# Nanobody variants against a clostridial RNA polymerase alpha subunit

The target was the alpha subunit of DNA-directed RNA polymerase from Clostridium, possibly a single domain of it. The site was made of helical surfaces and neighbouring loops, including the C-terminal tail.

Target sequence: MRKNKRDELRELNLSIRAYNSLRNMGINTLEDLSMYSKKQLYQFKGIGIVSLRKIEKGLDKKNMKMEAV

Starting nanobody (VHH): QWQLVESGGGLVQAGGSLRLSCTASGFVSRIKLTGWYRQTAGNEREWVAFINTNGIPNYADSVKGRFTISRDNAKNTVYLQMNSLKPEDTAVYYCAAKVRSRDGRGGAVTYWGQGTPVTVSS

Structure prediction before any mutation:
């Protein structure tokens, strides 16, 4: 089964700007997101503290943690 | 088991160029991100540049426009072309590869190279 029948990033309820920023960097899944630290993501255009909290919550729902560094 | 072999460091005058390479061996199909961090004495390692499996690069603001990361998938090698080097680029550069956890915990396991010193003299 193909994994991306649903766009996992849309489940995070991010703003259009934050969503597009992640897609433009080639981040398409929660697993992709989990490979980056908060510090790295915060430097992305359109990613602020609200977006980071939503990302952390989405990863937490899947028992995933974000990279520390 | 993983190995990252770095090369290309050295001494260069300000304004000069160096090209770092990092070759991965082992279960390389699991690598999702490859790139570099750098570290000066007494400081934490600082992110420099990463490239993902789609070939999309990302750079720290301090190096954007001067450094270029690229990948040769056939050789499992990532290159960092460092142009217009400044004395503040002096650091030990560490190759880093991020792979998926095998135990289903999510996140990444980061494998580090031994580091390659870069010195930029004025």
């Amino acid at each position: 089964m193909r994994k991306n029948k649903r766009d996992e990033l849309r489940e995070l309820n991010l703003s259009i700007r934050a969503y597009n920023s992640l897609r433009n960097m080639g981040i398409n899944t929660l697993e992709d997101l989990s490979m980056y630290s908060k510090k790295q993501l915060y430097q992305f255009k359109g990613i602020g503290i609200v977006s980071l909290r939503k990302i952390e919550k989405g990863l937490d729902k899947k028992n995933m943690k974000m990279e520390a560094v | 088991q993983w190995q990252l072999v770095e090369s290309g460091g050295g001494l260069v005058q300000a304004g000069g160029s160096l090209r770092l390479s990092c070759t991965a061996s082992g279960f390389v199909s699991r690598i999702k991100l490859t790139g570099w961090y750098r570290q000066t004495a007494g400081n934490e390692r600082e992110w420099v540049a990463f490239i993902n499996t789609n070939g999309i690069p990302n750079y720290a603001d301090s190096v954007k426009g001067r450094f270029t990361i690229s990948r040769d998938n056939a050789k499992n090698t990532v290159y960092l072309q460092m142009n217009s080097l400044k004395p503040e680029d002096t650091a030990v550069y560490y190759c880093a590869a991020k792979v998926r956890s095998r135990d289903g915990r999510g996140g990444a396991v980061t494998y580090w190279g031994q580091g390659t010193p870069v010195t930029v003299s004025s």

Structures and outcomes were computed, never measured: each effect was judged by a structure predictor's interface score. Numbering runs sequentially along each chain, not by an antibody scheme, and residues belong to the binder unless marked as the target's.

In the starting model, CDR1 rested on target M35 and Y36, CDR2 on target M25 and F44, and CDR3 on target E31, S34, M35 and E67. In the framework, W47 lay against target Q40 and Q43, and Y37 hydrogen-bonded to the backbone of target V69. Each variant was made from the best design so far, the incumbent, and compared with it.

## The loops around target M35 and M25

Variant 1, K32S/L33S/F50G/A108S, scored far below the starting design. K32, L33 and A108 had all rested on target M35, with L33 also reaching target Y36, while F50 grazed target Q40. No reliable pose emerged. Serines and a glycine probably left too little nonpolar surface for this patch, though no single edit could be blamed.

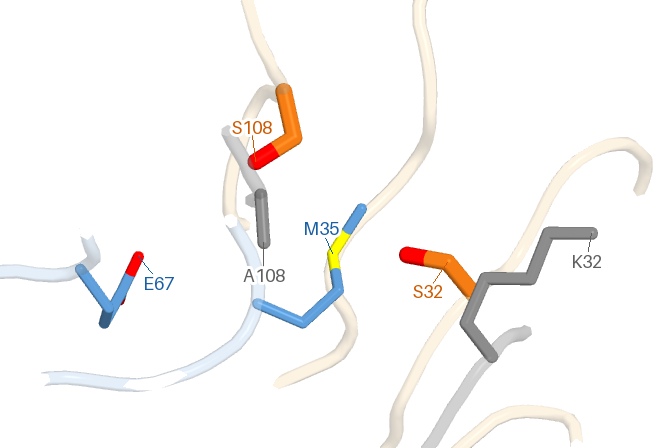
A108S and K32S beside target M35 and E67, with old side chains gray, new ones orange and target residues blue. Only one of the repeated predictions is pictured each time, with dashes for its possible hydrogen bonds; a bond that most other predictions lack is treated as absent in the text.

Variant 2, I56R/K98R, ranked about level and was not kept. In CDR2, R56 preserved the isoleucine's contact with target M25 and added a hydrogen bond to the backbone of target N24. In CDR3, R98 retained the salt bridge to target E67 and bonded to target Q40 and the M35 backbone. Arginine seemed tolerated at both positions, but the added bonds brought no predicted advantage.

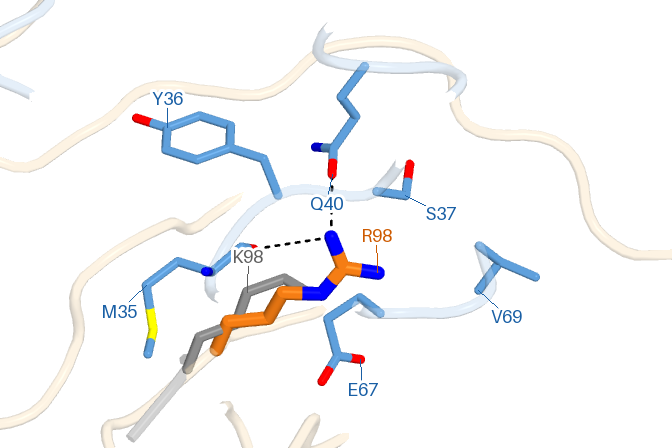
K98R among target M35, Y36, S37, Q40, E67 and V69.

For variant 3, N52Y/R100K/G106L/A108H, the predicted effect was negative. N52 had bonded to the backbone of target M25, R100 had lain on target E31 and M35, and A108 had fitted against target M35 and E67. Three edits added considerable bulk, so crowding was plausible, but the pose was too uncertain to show it.

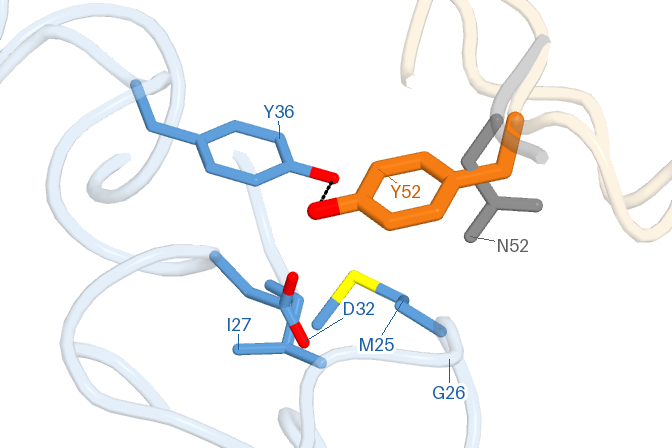
N52Y near target M25, G26, I27, D32 and Y36.

Variant 4, I56V/K98A/V99L/R100H, was inferior by the score. Alanine could not reproduce the salt bridge from K98 to target E67, and histidine offered less reach and charge than R100 beside target E31. Losing positive charge opposite these acids may have mattered, although the binder could not be placed with confidence.

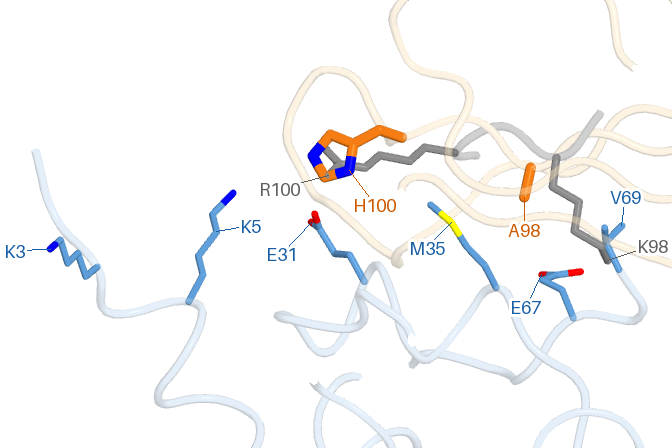
R100H and K98A with target residues including E31, M35, E67 and V69.

## CDR2, CDR3 and the target's acidic residues

Variant 5, N54K/G106A, ranked better and became the incumbent. In CDR2, N54 had grazed target G26 and N28, and the lysine only brushed target R23 to G26. Position 106 moved its faint contact from target M64 to E31. The clearer change was nearby: S101 and G107 gained hydrogen bonds to target E31, while R100 stopped packing against it. The benefit may have come indirectly, from a reseated CDR3, but the two edits were not separated.

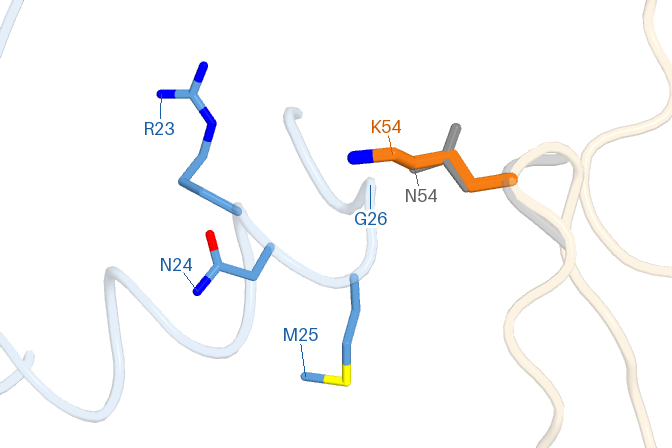
N54K near target R23, N24, M25 and G26, with the old binder laid onto the new pose.

Variant 6, the single edit K98M, scored far below the incumbent. Methionine still lay against target M35 and E67, but the salt bridge to that glutamate vanished, as did the G107 backbone bond to target E31. Since methionine is close to lysine in size, the position appeared to need a charged, hydrogen-bonding tip as well as packing.

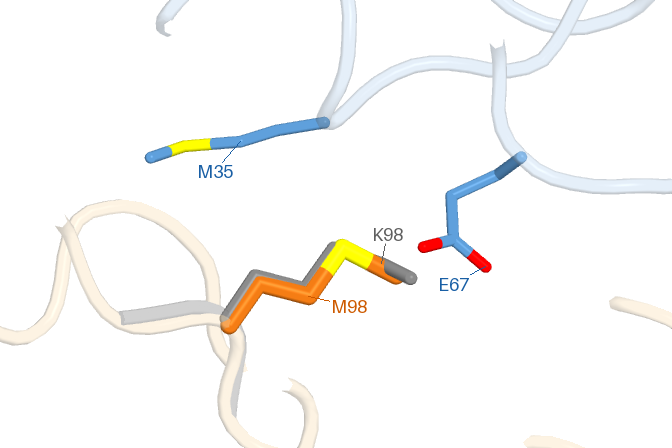
K98M beside target M35 and E67.

Variant 7, Y59M/R100P, ranked worse. Position 59 only skimmed target Q43 before and after, while proline sat closer to target E31 and M35 than the arginine had. The pose shifted: K32 gained a salt bridge to target E31, but S101 lost its bonds there and Y37 lost its packing on target V69. Proline's restricted backbone may have bent CDR3 unfavourably.

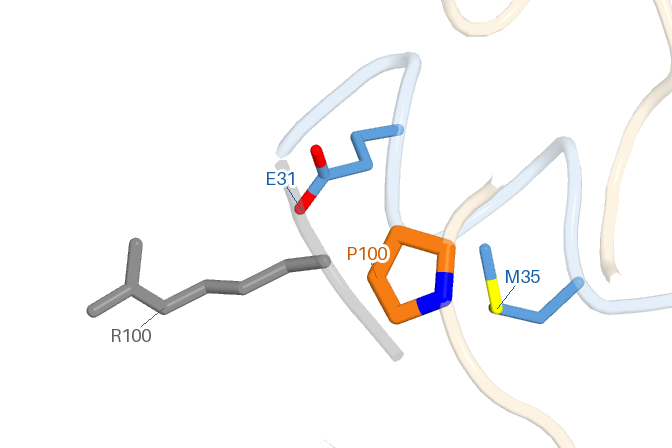
R100P beside target E31 and M35.

The predicted effect of variant 8, F50E/N52I/R100W/T110N, was strongly negative. Isoleucine could not supply the side-chain hydrogen bond that N52 made to the backbone of target M25. The other three residues had touched the target only lightly. With no dependable pose, the cause stayed open, though an acid near target Q40 and a bulky ring near target E31 were both candidates.

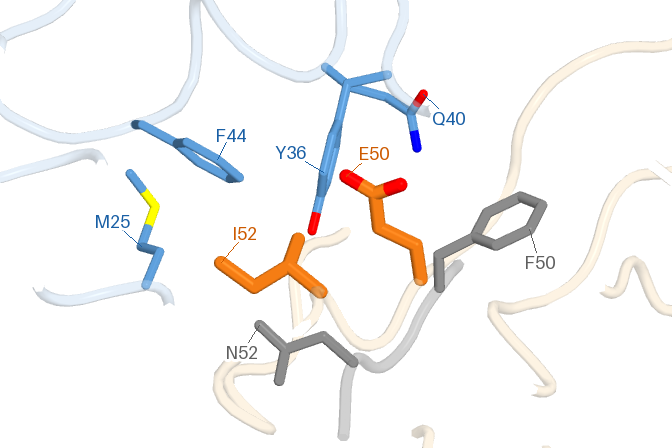
N52I and F50E near target M25, Y36, Q40 and F44, with the variant laid onto the earlier design's pose.

Variant 9, S101K, was inferior by the score. The serine had held target E31 through both its backbone and its hydroxyl, whereas lysine found no steady partner. G107 also let go of that glutamate, and new packing by R100 and A106 did not compensate. A short hydroxyl apparently suited this spot better than a long side chain, even one of complementary charge.

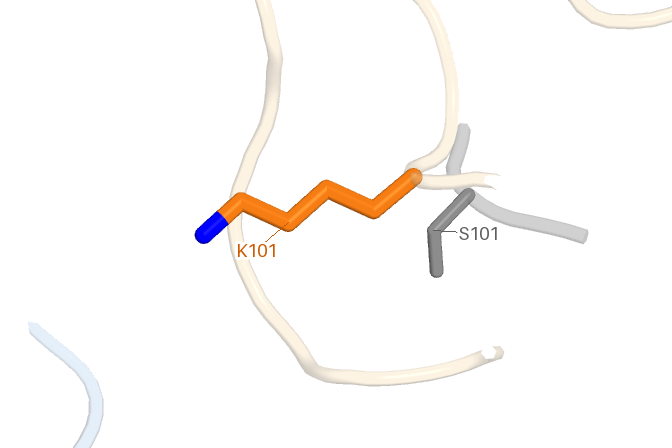
S101K, with the old binder laid onto the new pose and no target residue close enough to draw.

## The faces around target Y36, Q40 and E67

Variant 10, I56V/N58Q/K98W/A108Q, ranked far worse. I56 had rested on target M25, N58 on target Q40 and F44, and both K98 and A108 on target M35. Tryptophan removed the charge facing target E67, and both CDR3 edits added bulk. Either change could have disrupted the fit, but no trustworthy pose was available to tell.

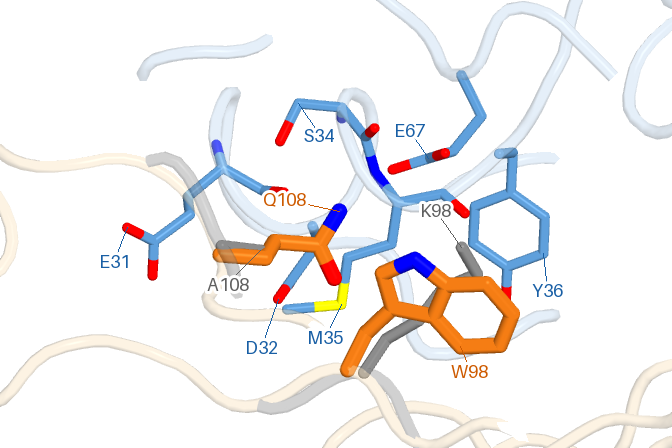
A108Q and K98W near target E31, S34, M35 and E67, with the variant laid onto the earlier design's pose.

Variant 11, N58L, scored above the incumbent and replaced it. Where asparagine had met target Q40 and F44, leucine also reached target Y36 and Q43. F50 settled against target Q40, although L33 drew away from target M35. A nonpolar side chain probably suited this patch because it could cover two aromatic rings without burying an unpaired amide.

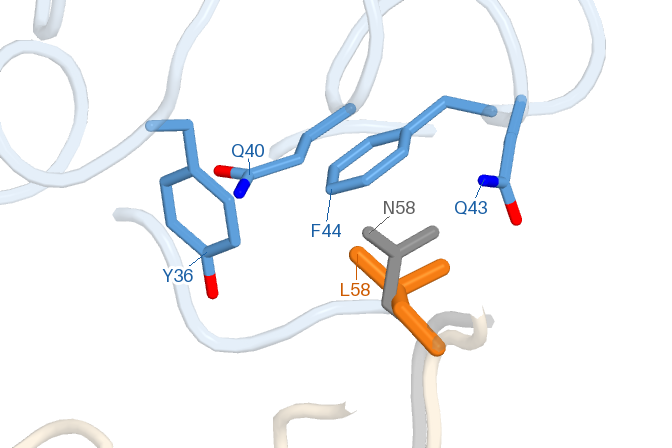
N58L against target Y36, Q40, Q43 and F44.

For variant 12, L33I/N52G, the predicted effect was neutral, and the incumbent stayed. In CDR1, isoleucine kept the contact with target Y36 and added target M35. Glycine gave up the bond to the backbone of target M25, while K54 came to rest on that residue and Y37 lost its bond to target V69. Gains and losses may have cancelled, and the N52 bond seemed dispensable in this setting.

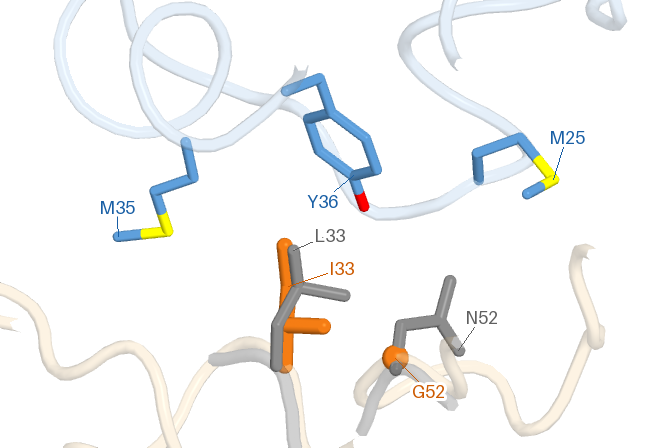
L33I and N52G with target M25, M35 and Y36.

Variant 13, K98R/G107S, scored about the same as the incumbent and was set aside. Arginine exchanged the salt bridge to target E67 for hydrogen bonds to target Q40 and the backbones of target M35 and V69. Position 107 switched its bond from target E31 to E67. As the pose moved, Y37 gained a bond to target Q40 and K32 lost a salt bridge to target D32, suggesting an even trade of polar contacts.

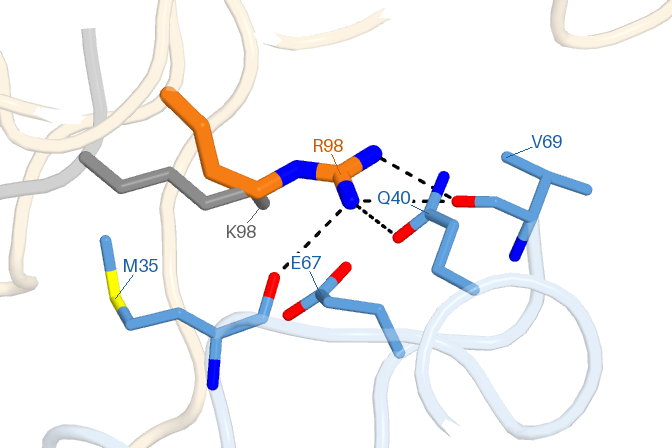
K98R with target M35, Q40, E67 and V69.

Variant 14, L33I/K98R, ranked worse. I33 again added target M35, and R98 bonded to target Q40 and the M35 and V69 backbones, this time keeping the salt bridge. The pose shifted, costing K32, Y59 and S101 polar contacts, but variant 13 had shared those losses. The contacts did not explain why this pairing fell behind.

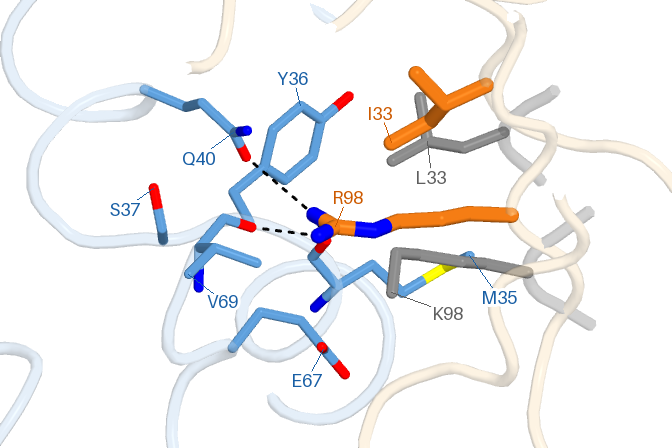
K98R and L33I among target M35, Y36, S37, Q40, E67 and V69.

## CDR1, CDR3 and the rim of the site

Variant 15, L33Q/K54N/G104Q/G107Y, was far inferior by the score. Q33 traded packing on target Y36 for a bond to the backbone of target M35. Returning to N54 removed a bond that K54 had by then formed to the backbone of target N24. Y107 lay on target M64 instead of bonding to target E31, and Q104 hardly engaged. The pose moved, perhaps because of lost nonpolar contact in CDR1 or new bulk in CDR3.

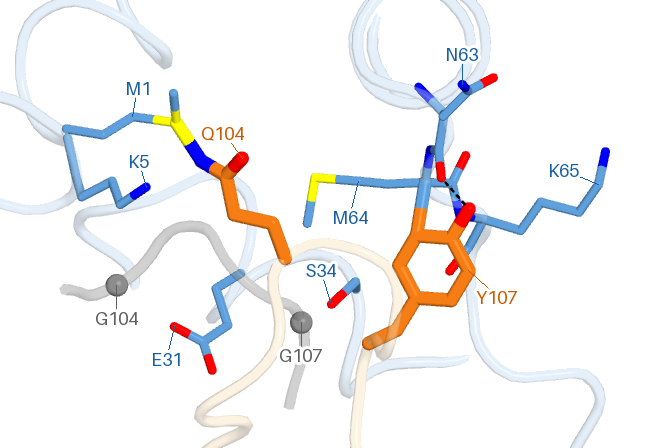
G107Y and G104Q with target residues including M1, E31, S34 and M64.

Variant 16, V28T/K32W/L58I/K98R, was superior by the score, and all four edits were carried forward. Position 28 had no steady contact in either form. W32 stayed on target M35 without the lysine's salt bridge to target D32, and I58 kept the leucine's partners. R98 replaced its salt bridge with bonds to target Q40 and the M35 and V69 backbones.

Elsewhere, L33 regained target M35, Y37 bonded to target Q40 and W47 reached target K39, while S101 released target E31. Tryptophan's broad ring can pack well against methionine, which may have helped, but no edit was isolated.

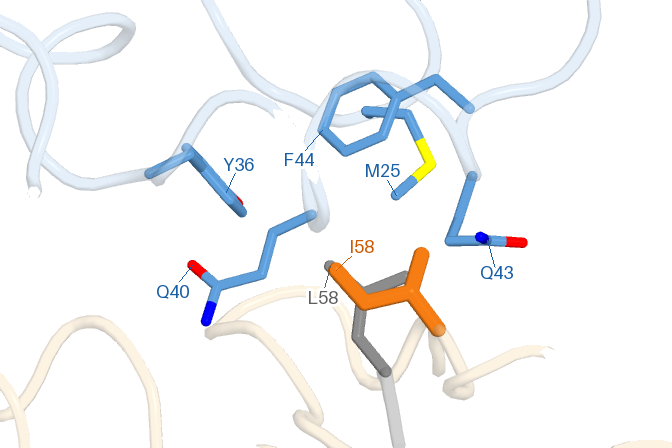
L58I near target M25, Y36, Q40, Q43 and F44.

Variant 17, A108L, scored far below the incumbent. Alanine had fitted against target M35 and E67, with its backbone hydrogen-bonded to the glutamate. Leucine added contact with target S34 but lost that bond. W47 also parted from target K39 and D61 from target Q43, and a restored salt bridge from R98 to target E67 did not make up the difference. The larger side chain probably wedged apart a closely fitting region.

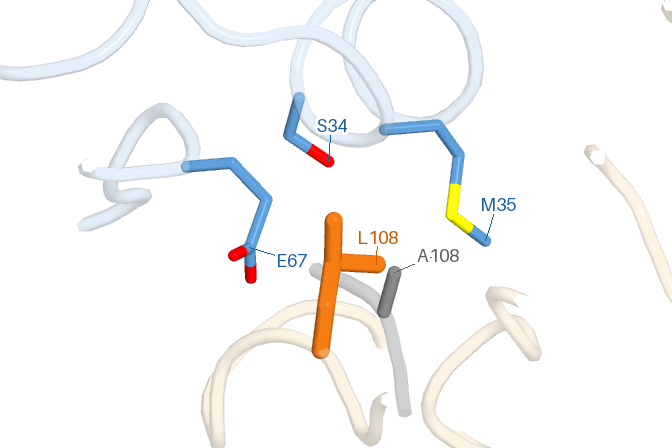
A108L beside target S34, M35 and E67.

## The whole interface

Variant 16 was the best design overall and ranked far better than the start, with a confidently predicted interface. Relative to the start, it carried V28T/K32W/N54K/N58I/K98R/G106A.

Final sequence: QWQLVESGGGLVQAGGSLRLSCTASGFTSRIWLTGWYRQTAGNEREWVAFINTKGIPIYADSVKGRFTISRDNAKNTVYLQMNSLKPEDTAVYYCAARVRSRDGRAGAVTYWGQGTPVTVSS

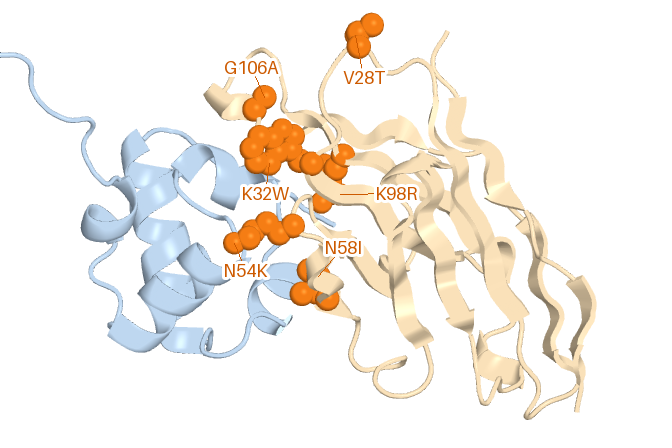
The final complex, with the target pale blue, the binder pale orange and side chains that differ from the start as orange spheres.

The predictions favoured nonpolar cover for target M35, Y36 and F44. The clearest gain came from a branched aliphatic residue at binder position 58, where leucine helped on its own and isoleucine held the same contacts. W32 and L33 covered target M35, I56 rested on target M25, and Y37, W47 and F50 gathered around target Q40.

In CDR3, they favoured a long, positively charged side chain at 98, whether it made a salt bridge to target E67 or hydrogen bonds nearby, and a small alanine at 108. The final design also kept R100, salt-bridged to target E31 and D32. Serine ranked better than lysine at 101, although its bonds to target E31 were absent from the final model. K54 and A106 were supported only as a pair.

The predictions argued most directly against removing the charge at 98, enlarging 108 or placing lysine at 101. Combined edits also cautioned against polar residues at 33, proline at 100 and bulky residues at 106 or 107. Extra contacts alone were a poor guide to predicted binding, since several variants gained them and still ranked level or worse.